Let's begin with the starting design, a nanobody of 125 residues, and its target, the type-F conjugative transfer system protein TrbI from Enterobacterales. Nothing was measured in a lab: every structure and every effect here was a computed prediction.

The target sequence was: MLVLNAAIALLLIQWQTPVTVAFDMKGTVDQFMTQTAQHQLTQEQSDALTLRFTTALDASLKDYQHRHDALILVAPSVVSGVKDITADIQRDVARQMRADKDAR

The starting nanobody was: QVQLQESGGGTVQPGGSLKLSCSAAPEIASRIKVMGWFRQAPGQEREFVAGIRLLTDSTYYADSVKGRFTISRDNAMNAVYLQMNSVKAEDTAVYYCAASRSLRPDVRPEAYRYWGQGTQVTVSS

Folding the sequences together gives this model.
Amino acid sequence: MLVLNAAIALLLIQWQTPVTVAFDMKGTVDQFMTQTAQHQLTQEQSDALTLRFTTALDASLKDYQHRHDALILVAPSVVSGVKDITADIQRDVARQMRADKDAR
Amino acid sequence: QVQLQESGGGTVQPGGSLKLSCSAAPEIASRIKVMGWFRQAPGQEREFVAGIRLLTDSTYYADSVKGRFTISRDNAMNAVYLQMNSVKAEDTAVYYCAASRSLRPDVRPEAYRYWGQGTQVTVSS
Repeated sequence: MLVLNAAIALLLIQWQTPVTVAFDMKGTVDQFMTQTAQHQLTQEQSDALTLRFTTALDASLKDYQHRHDALILVAPSVVSGVKDITADIQRDVARQMRADKDAR
Repeated sequence: QVQLQESGGGTVQPGGSLKLSCSAAPEIASRIKVMGWFRQAPGQEREFVAGIRLLTDSTYYADSVKGRFTISRDNAMNAVYLQMNSVKAEDTAVYYCAASRSLRPDVRPEAYRYWGQGTQVTVSS
């Protein structure tokens, strides 16, 4: 009985353990700043675009965390054996920013 | 209404330490991307001290305070801190918290949209 109860508890703990993934926050922000610096935006345009970007980024990370029950490690972190979701998050952010533009 | 609130100012002996705090009002917290500290001594212009980009925790310092001052923040409280170590007489000033909606850190006061009321730091024997 004690061994069976311990085995059940260990299985439940293992099933509830979040998946650990990595995301390069600094690289993503730096890329956004570089891309926006190539455009001659007014301060208000730059601030509006920054708000859209950071809102989409937060939404993408939270959605990923919820859908995958994930623990997201944020840069600078390069951890062997951990899935890197940076490209997935950046693609999702780009999709959200295009969708928001079209809804105008 | 006060959008940035400083605290922690006071009198400290040369070589001592002091920690300043600044909290952002909830209505601006989602829009600010950079927070920082400026200081102004009597008869002088506001001088940049330190700044932090909130999204990445990237920190920036004036040369006059590098190695002595550390800026940090608390994600849960929308707050930034300035740890002042090895203080000198020339650090005596009113310290202002400032915040910007731009991701670009800047040493110019004109780049910052939000300002606190200031807190006095006095370094005296």

Numbering runs sequentially along each chain, without any antibody scheme. The nanobody sat against a helical surface of the target. In its CDR3 loop, L103 rested on a largely hydrophobic patch made of target V29, F32, M33 and T50. Next door, R104 lay against target M33 and hydrogen-bonded to its backbone, while R101 formed a salt bridge with target D47.

In CDR2, R53 covered target V29 and M33 and paired with target D30. Binder L55 and T56 both met target M25 and V29, with T56 also reaching target K26. From CDR1, K33 contacted target T50 and T54. Each step was compared with the best design so far, which we'll call the baseline.

## Step 1: I32→F and R113→Y

The first substitutions were I32→F in CDR1 and R113→Y in CDR3, where neither original residue had a steady contact with the target. Predicted affinity decreased sharply, and the starting design remained the baseline. The variant could not be placed reliably, and the old contacts don't explain the loss.

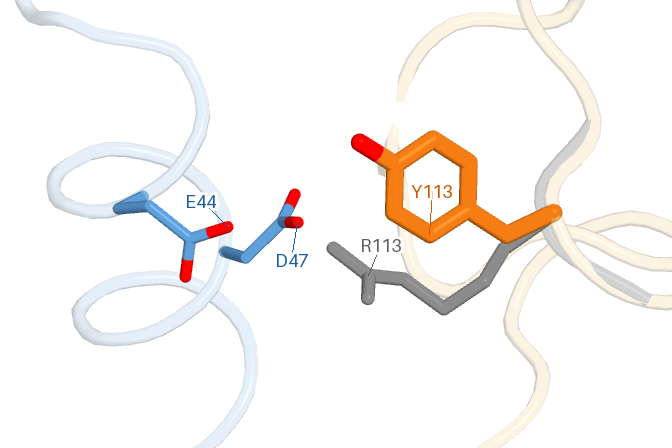
R113→Y is overlaid on the earlier pose near target E44 and D47, with the old side chain gray, the new one orange and target residues blue. Each close-up shows one of several predicted models, with close polar atoms joined by dashes; the text follows the consensus of the predictions, so the two can differ.

## Step 2: T56→I and L103→G

Next came T56→I, at the CDR2 contact with target M25, K26 and V29, and L103→G, over the hydrophobic patch. A large decrease in predicted affinity followed, with no dependable pose, and both were dropped. Glycine has no side chain to cover that patch, which makes it a plausible cause, though the isoleucine may have contributed.

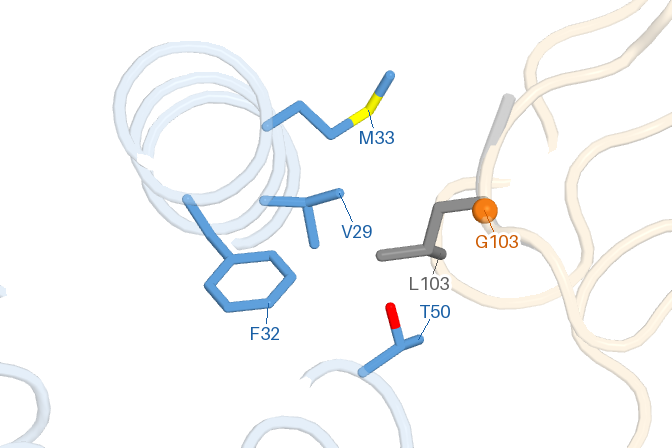
L103→G is laid onto the earlier pose beside target V29, F32, M33 and T50.

## Step 3: K33→Q

K33→Q replaced the CDR1 lysine that lay against target T50 and T54 and hydrogen-bonded to the latter. Predicted affinity increased, and this became the baseline. The glutamine kept only the contact with target T50, so the contacts don't account for the gain. Perhaps a neutral side chain was easier to accommodate beside uncharged threonines.

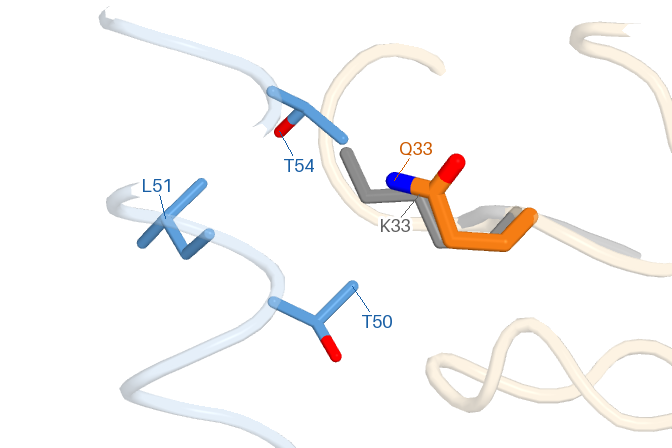
K33→Q is shown with target T50, L51 and T54.

## Step 4: R101→Y and R113→Y

Here two CDR3 arginines changed: R101→Y at the salt bridge with target D47, and R113→Y at a residue that now grazed target E44. Predicted affinity decreased steeply, so the baseline stood. No trustworthy pose emerged. Removing both positive charges near these acidic residues may have been costly, but the two effects could not be separated.

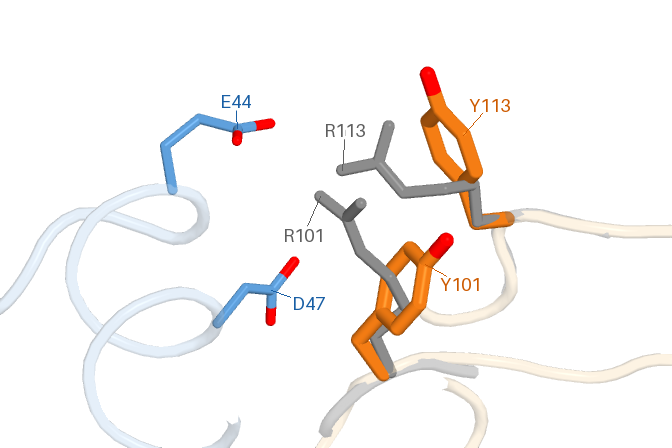
R101→Y and R113→Y are superimposed on the earlier pose near target E44 and D47.

## Step 5: L103→G and R104→G

L103→G and R104→G removed the binder side chains lying on the hydrophobic patch and along target M33. The pair brought a large decrease in predicted affinity and was discarded. The nanobody had no convincing placement, probably because adjacent glycines both gave up packing and loosened CDR3.

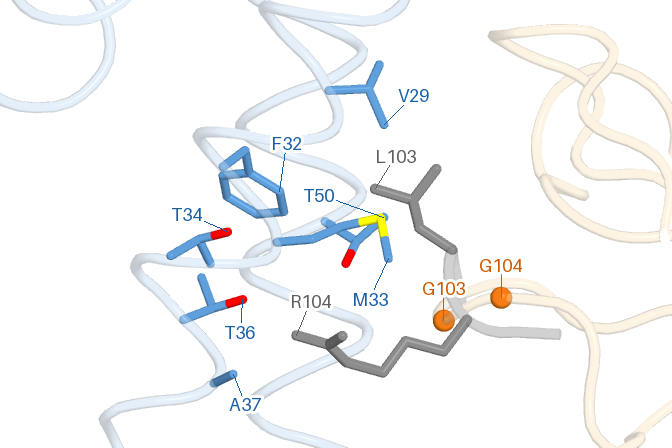
L103→G and R104→G are overlaid on the earlier pose, with target residues including V29, F32, M33 and T50.

## Step 6: R104→S and R113→Y

R104→S shortened the residue bonded to the backbone of target M33, and R113→Y again altered the light contact with target E44. Predicted affinity decreased greatly, and neither was kept. The pose was uncertain. Serine may have been too short to lie along the methionine, but notice that R113→Y had already accompanied two large losses.

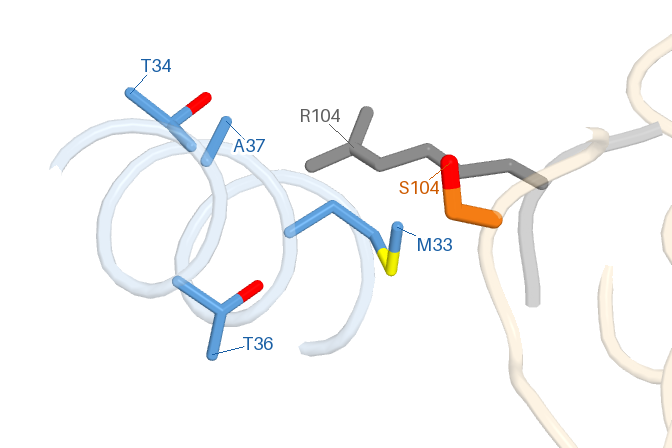
R104→S is shown beside target M33, T34, T36 and A37.

## Step 7: R53→W and S102→K

R53→W changed the CDR2 arginine resting on target V29 and M33, while S102→K changed a CDR3 serine that brushed target Q43 and D47. Together they decreased predicted affinity by a wide margin, leaving the baseline in place. With no reliable pose, we can only infer that one or both of the larger side chains crowded the interface.

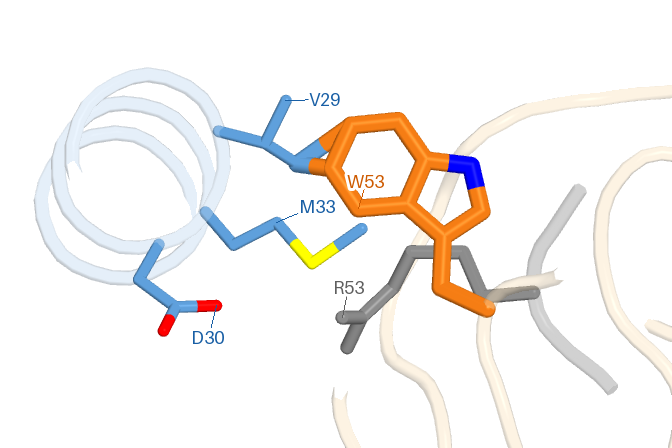
R53→W appears with target V29, D30 and M33.

## Step 8: R31→Y and R53→Y

This step paired R31→Y, at a faint CDR1 contact with target L51, with R53→Y, over target V29 and M33. The decrease in predicted affinity was large, and the pair was set aside. No clear binding arrangement emerged. Binder position 53 may have suited a flexible chain better than a ring, although neither aromatic was tried there alone.

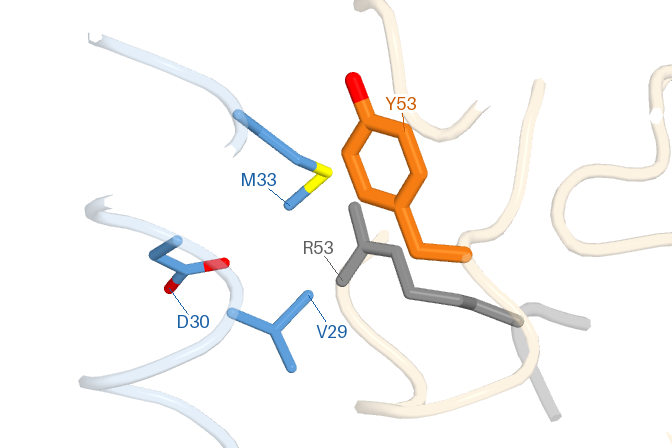
R53→Y is drawn next to target V29, D30 and M33.

## Step 9: D57→G

D57→G removed a CDR2 aspartate with no lasting target contact. Predicted affinity was essentially unchanged, and the baseline kept its aspartate. The glycine made no steady contact either, which fits a side chain outside the interface. Elsewhere, binder R104 lost its hydrogen bond to the backbone of target M33, suggesting that this bond was not essential by itself.

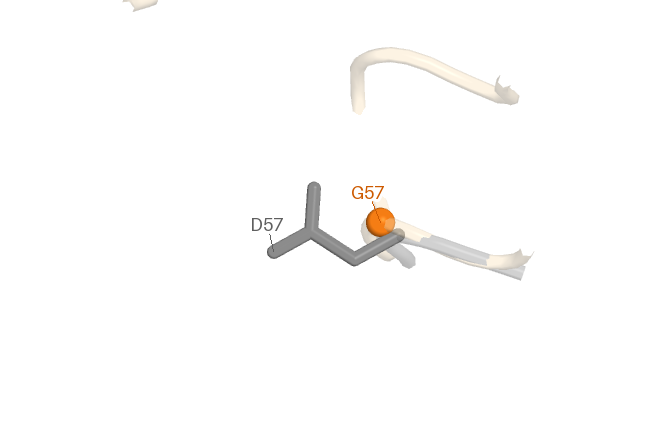
D57→G is shown with no target residue close enough to draw.

## Step 10: R53→K and R113→K

Now consider two substitutions that preserved charge: R53→K, over target V29 and M33, and R113→K, at the edge of target E44. Predicted affinity decreased, and both arginines stayed. Binder K53 only skimmed target M33, and K113 had no steady partner. Positive charge alone was apparently not enough, and arginine's longer reach and flat end may have mattered at either site.

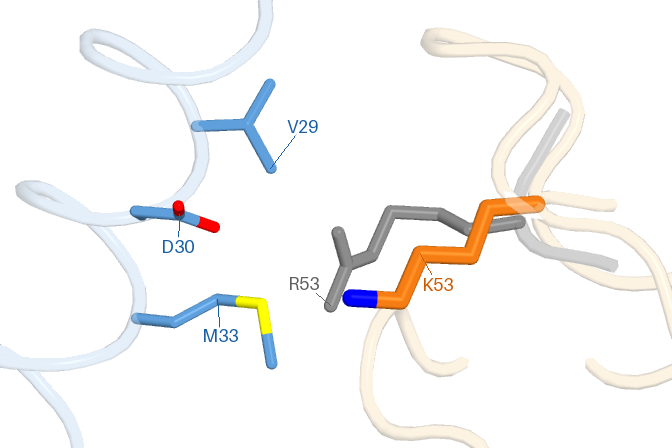
R53→K is pictured with target V29, D30 and M33.

## Step 11: R31→Y

R31→Y returned on its own, replacing the arginine that just reached target L51. Predicted affinity held about level, so the substitution was not carried forward. The tyrosine did settle against that leucine, but closer contact brought no evident benefit. This pointed to R53→Y, or the combination, as the likelier trouble in step 8.

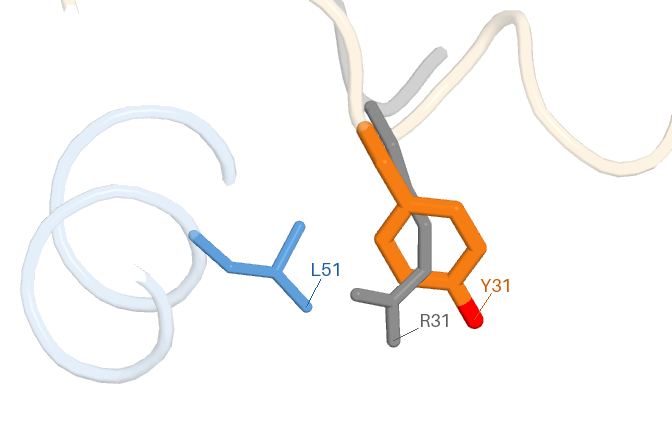
R31→Y is shown beside target L51.

## Step 12: L55→F and R104→L

L55→F enlarged the CDR2 residue touching target V29, and R104→L replaced the arginine along target M33. Predicted affinity decreased heavily, and the baseline was retained. The variant had no credible pose. Leucine's side chain cannot donate a hydrogen bond, but after step 9, lost reach, lost charge or crowding by the phenylalanine seemed at least as plausible.

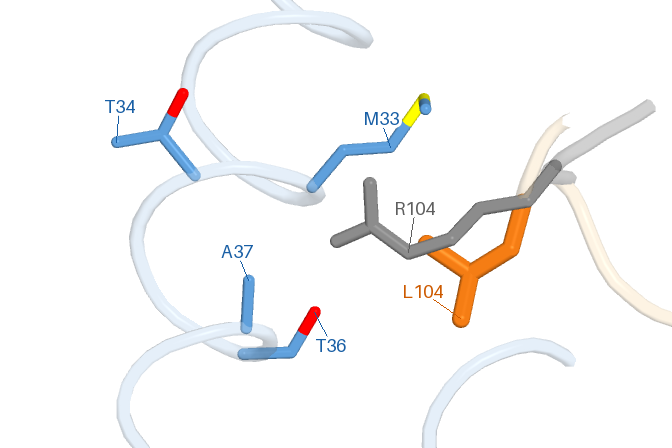
R104→L is laid onto the earlier pose near target M33, T34, T36 and A37.

## Step 13: S102→Y

S102→Y was a lone substitution at the CDR3 serine that lightly touched target Q43 and D47. It produced a large decrease in predicted affinity and was rejected. The complex could not be modelled with confidence. A position with little spare room would explain this result and would also fit the loss with lysine in step 7.

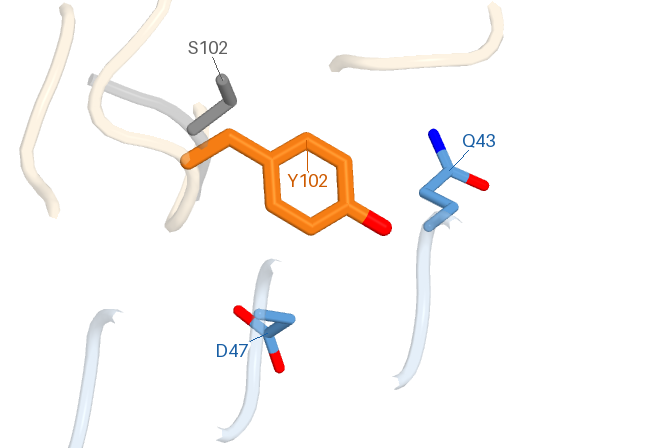
S102→Y appears with target Q43 and D47.

## Step 14: S58→D and R101→Y

S58→D changed a CDR2 serine at the fringe of target K26, and R101→Y again replaced the arginine paired with target D47. Predicted affinity increased, and both entered the baseline.

Binder D58 formed a salt bridge with target K26, although it also sat near the like charge of target D30. Binder Y101 still lay against target D47, without the salt bridge. Elsewhere, binder R53 came close to the positive target K26, and binder Q33 lost contact with target T50. The new charge pair may have outweighed these costs, but neither substitution was isolated. Tyrosine was evidently acceptable at binder position 101 here, which cast more suspicion on R113→Y in step 4.

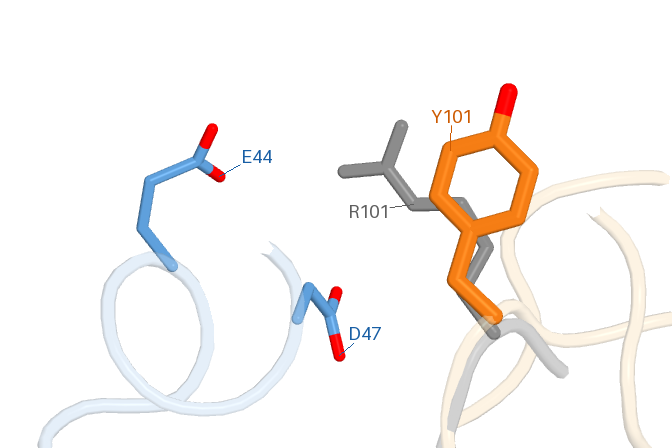
R101→Y is shown with target E44 and D47.

## Step 15: R31→I and Y101→T

R31→I altered the marginal contact with target L51, while Y101→T removed the ring lying on target D47. The result was a decrease in predicted affinity, and neither was adopted. Binder I31 had no steady contact, T101 hydrogen-bonded to target D47, and binder Q33 regained target T50. A small polar residue may have been a poor exchange for the ring's broad surface, though the CDR1 change could also have been responsible.

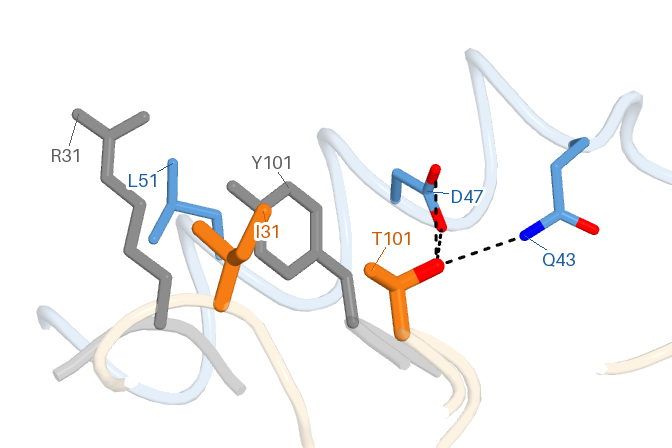
Y101→T and R31→I are drawn with target Q43, D47 and L51.

## Step 16: L103→E

L103→E put a negative charge in place of the leucine on target V29, F32, M33 and T50. Predicted affinity decreased drastically, and the leucine stayed. No reliable pose remained. Burying a carboxylate among nonpolar side chains is costly, and together with the glycine variants, this suggested that the patch needed hydrophobic cover.

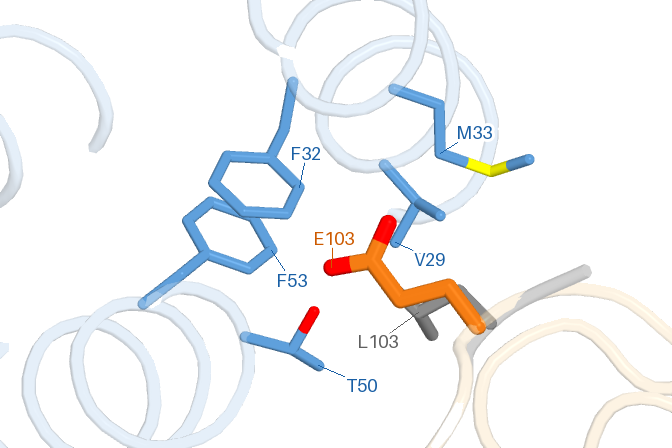
L103→E is overlaid on the earlier pose among target V29, F32, M33, T50 and F53.

## Step 17: Y101→W and P105→I

Y101→W enlarged the ring against target D47, and P105→I replaced a CDR3 proline with no steady target contact. An increase in predicted affinity made this the new baseline. The tryptophan rested on target D47, while the isoleucine found no steady partner. Binder R53 was no longer near the like charge of target K26, but it also lost its contact with target V29 and a salt bridge with target D30. A broader ring or a loop freed from proline's constraint could have helped, and the contacts don't settle which.

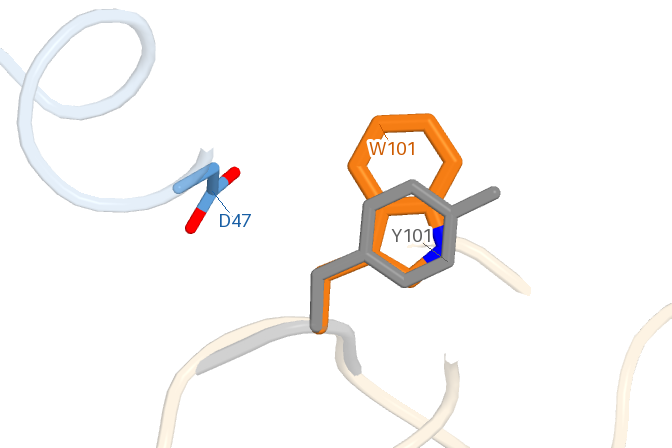
Y101→W is shown against target D47.

## The resulting design

The best design came from step 17 and carried K33→Q, S58→D, R101→W and P105→I. Its predicted affinity had increased greatly over the start, and its interface was modelled with confidence.

Its sequence was: QVQLQESGGGTVQPGGSLKLSCSAAPEIASRIQVMGWFRQAPGQEREFVAGIRLLTDDTYYADSVKGRFTISRDNAMNAVYLQMNSVKAEDTAVYYCAASWSLRIDVRPEAYRYWGQGTQVTVSS

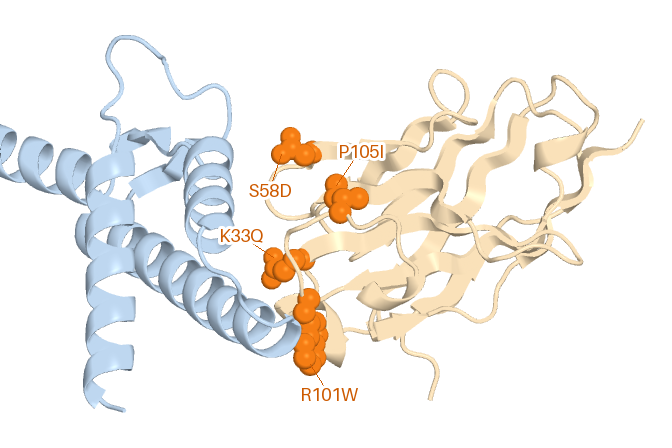
The whole final complex is shown with the target pale blue, the binder pale orange and the side chains that differ from the start as orange spheres.

So what did this target want from a binder? At the centre, the predictions favored a hydrophobic side chain, leucine, at binder position 103, covering target V29, F32, M33 and T50. Binder R53 and R104 flanked it on target M33, while binder L55 and T56 met target V29. None of those four was changed alone, so their individual importance was less certain.

Around that centre, the favored design had an aspartate at binder position 58 paired with target K26. Target D47 was met by a large aromatic at binder position 101 and by a salt bridge from binder R113. The predictions also preferred glutamine to lysine at binder position 33 and a small residue at 102, while position 31, on target L51, accepted arginine or tyrosine.

They argued against a negative charge or glycine at binder position 103 and against bulk at 102. More tentatively, because these always came with another substitution, they disfavored replacing the binder's arginines at 53, 104 and 113.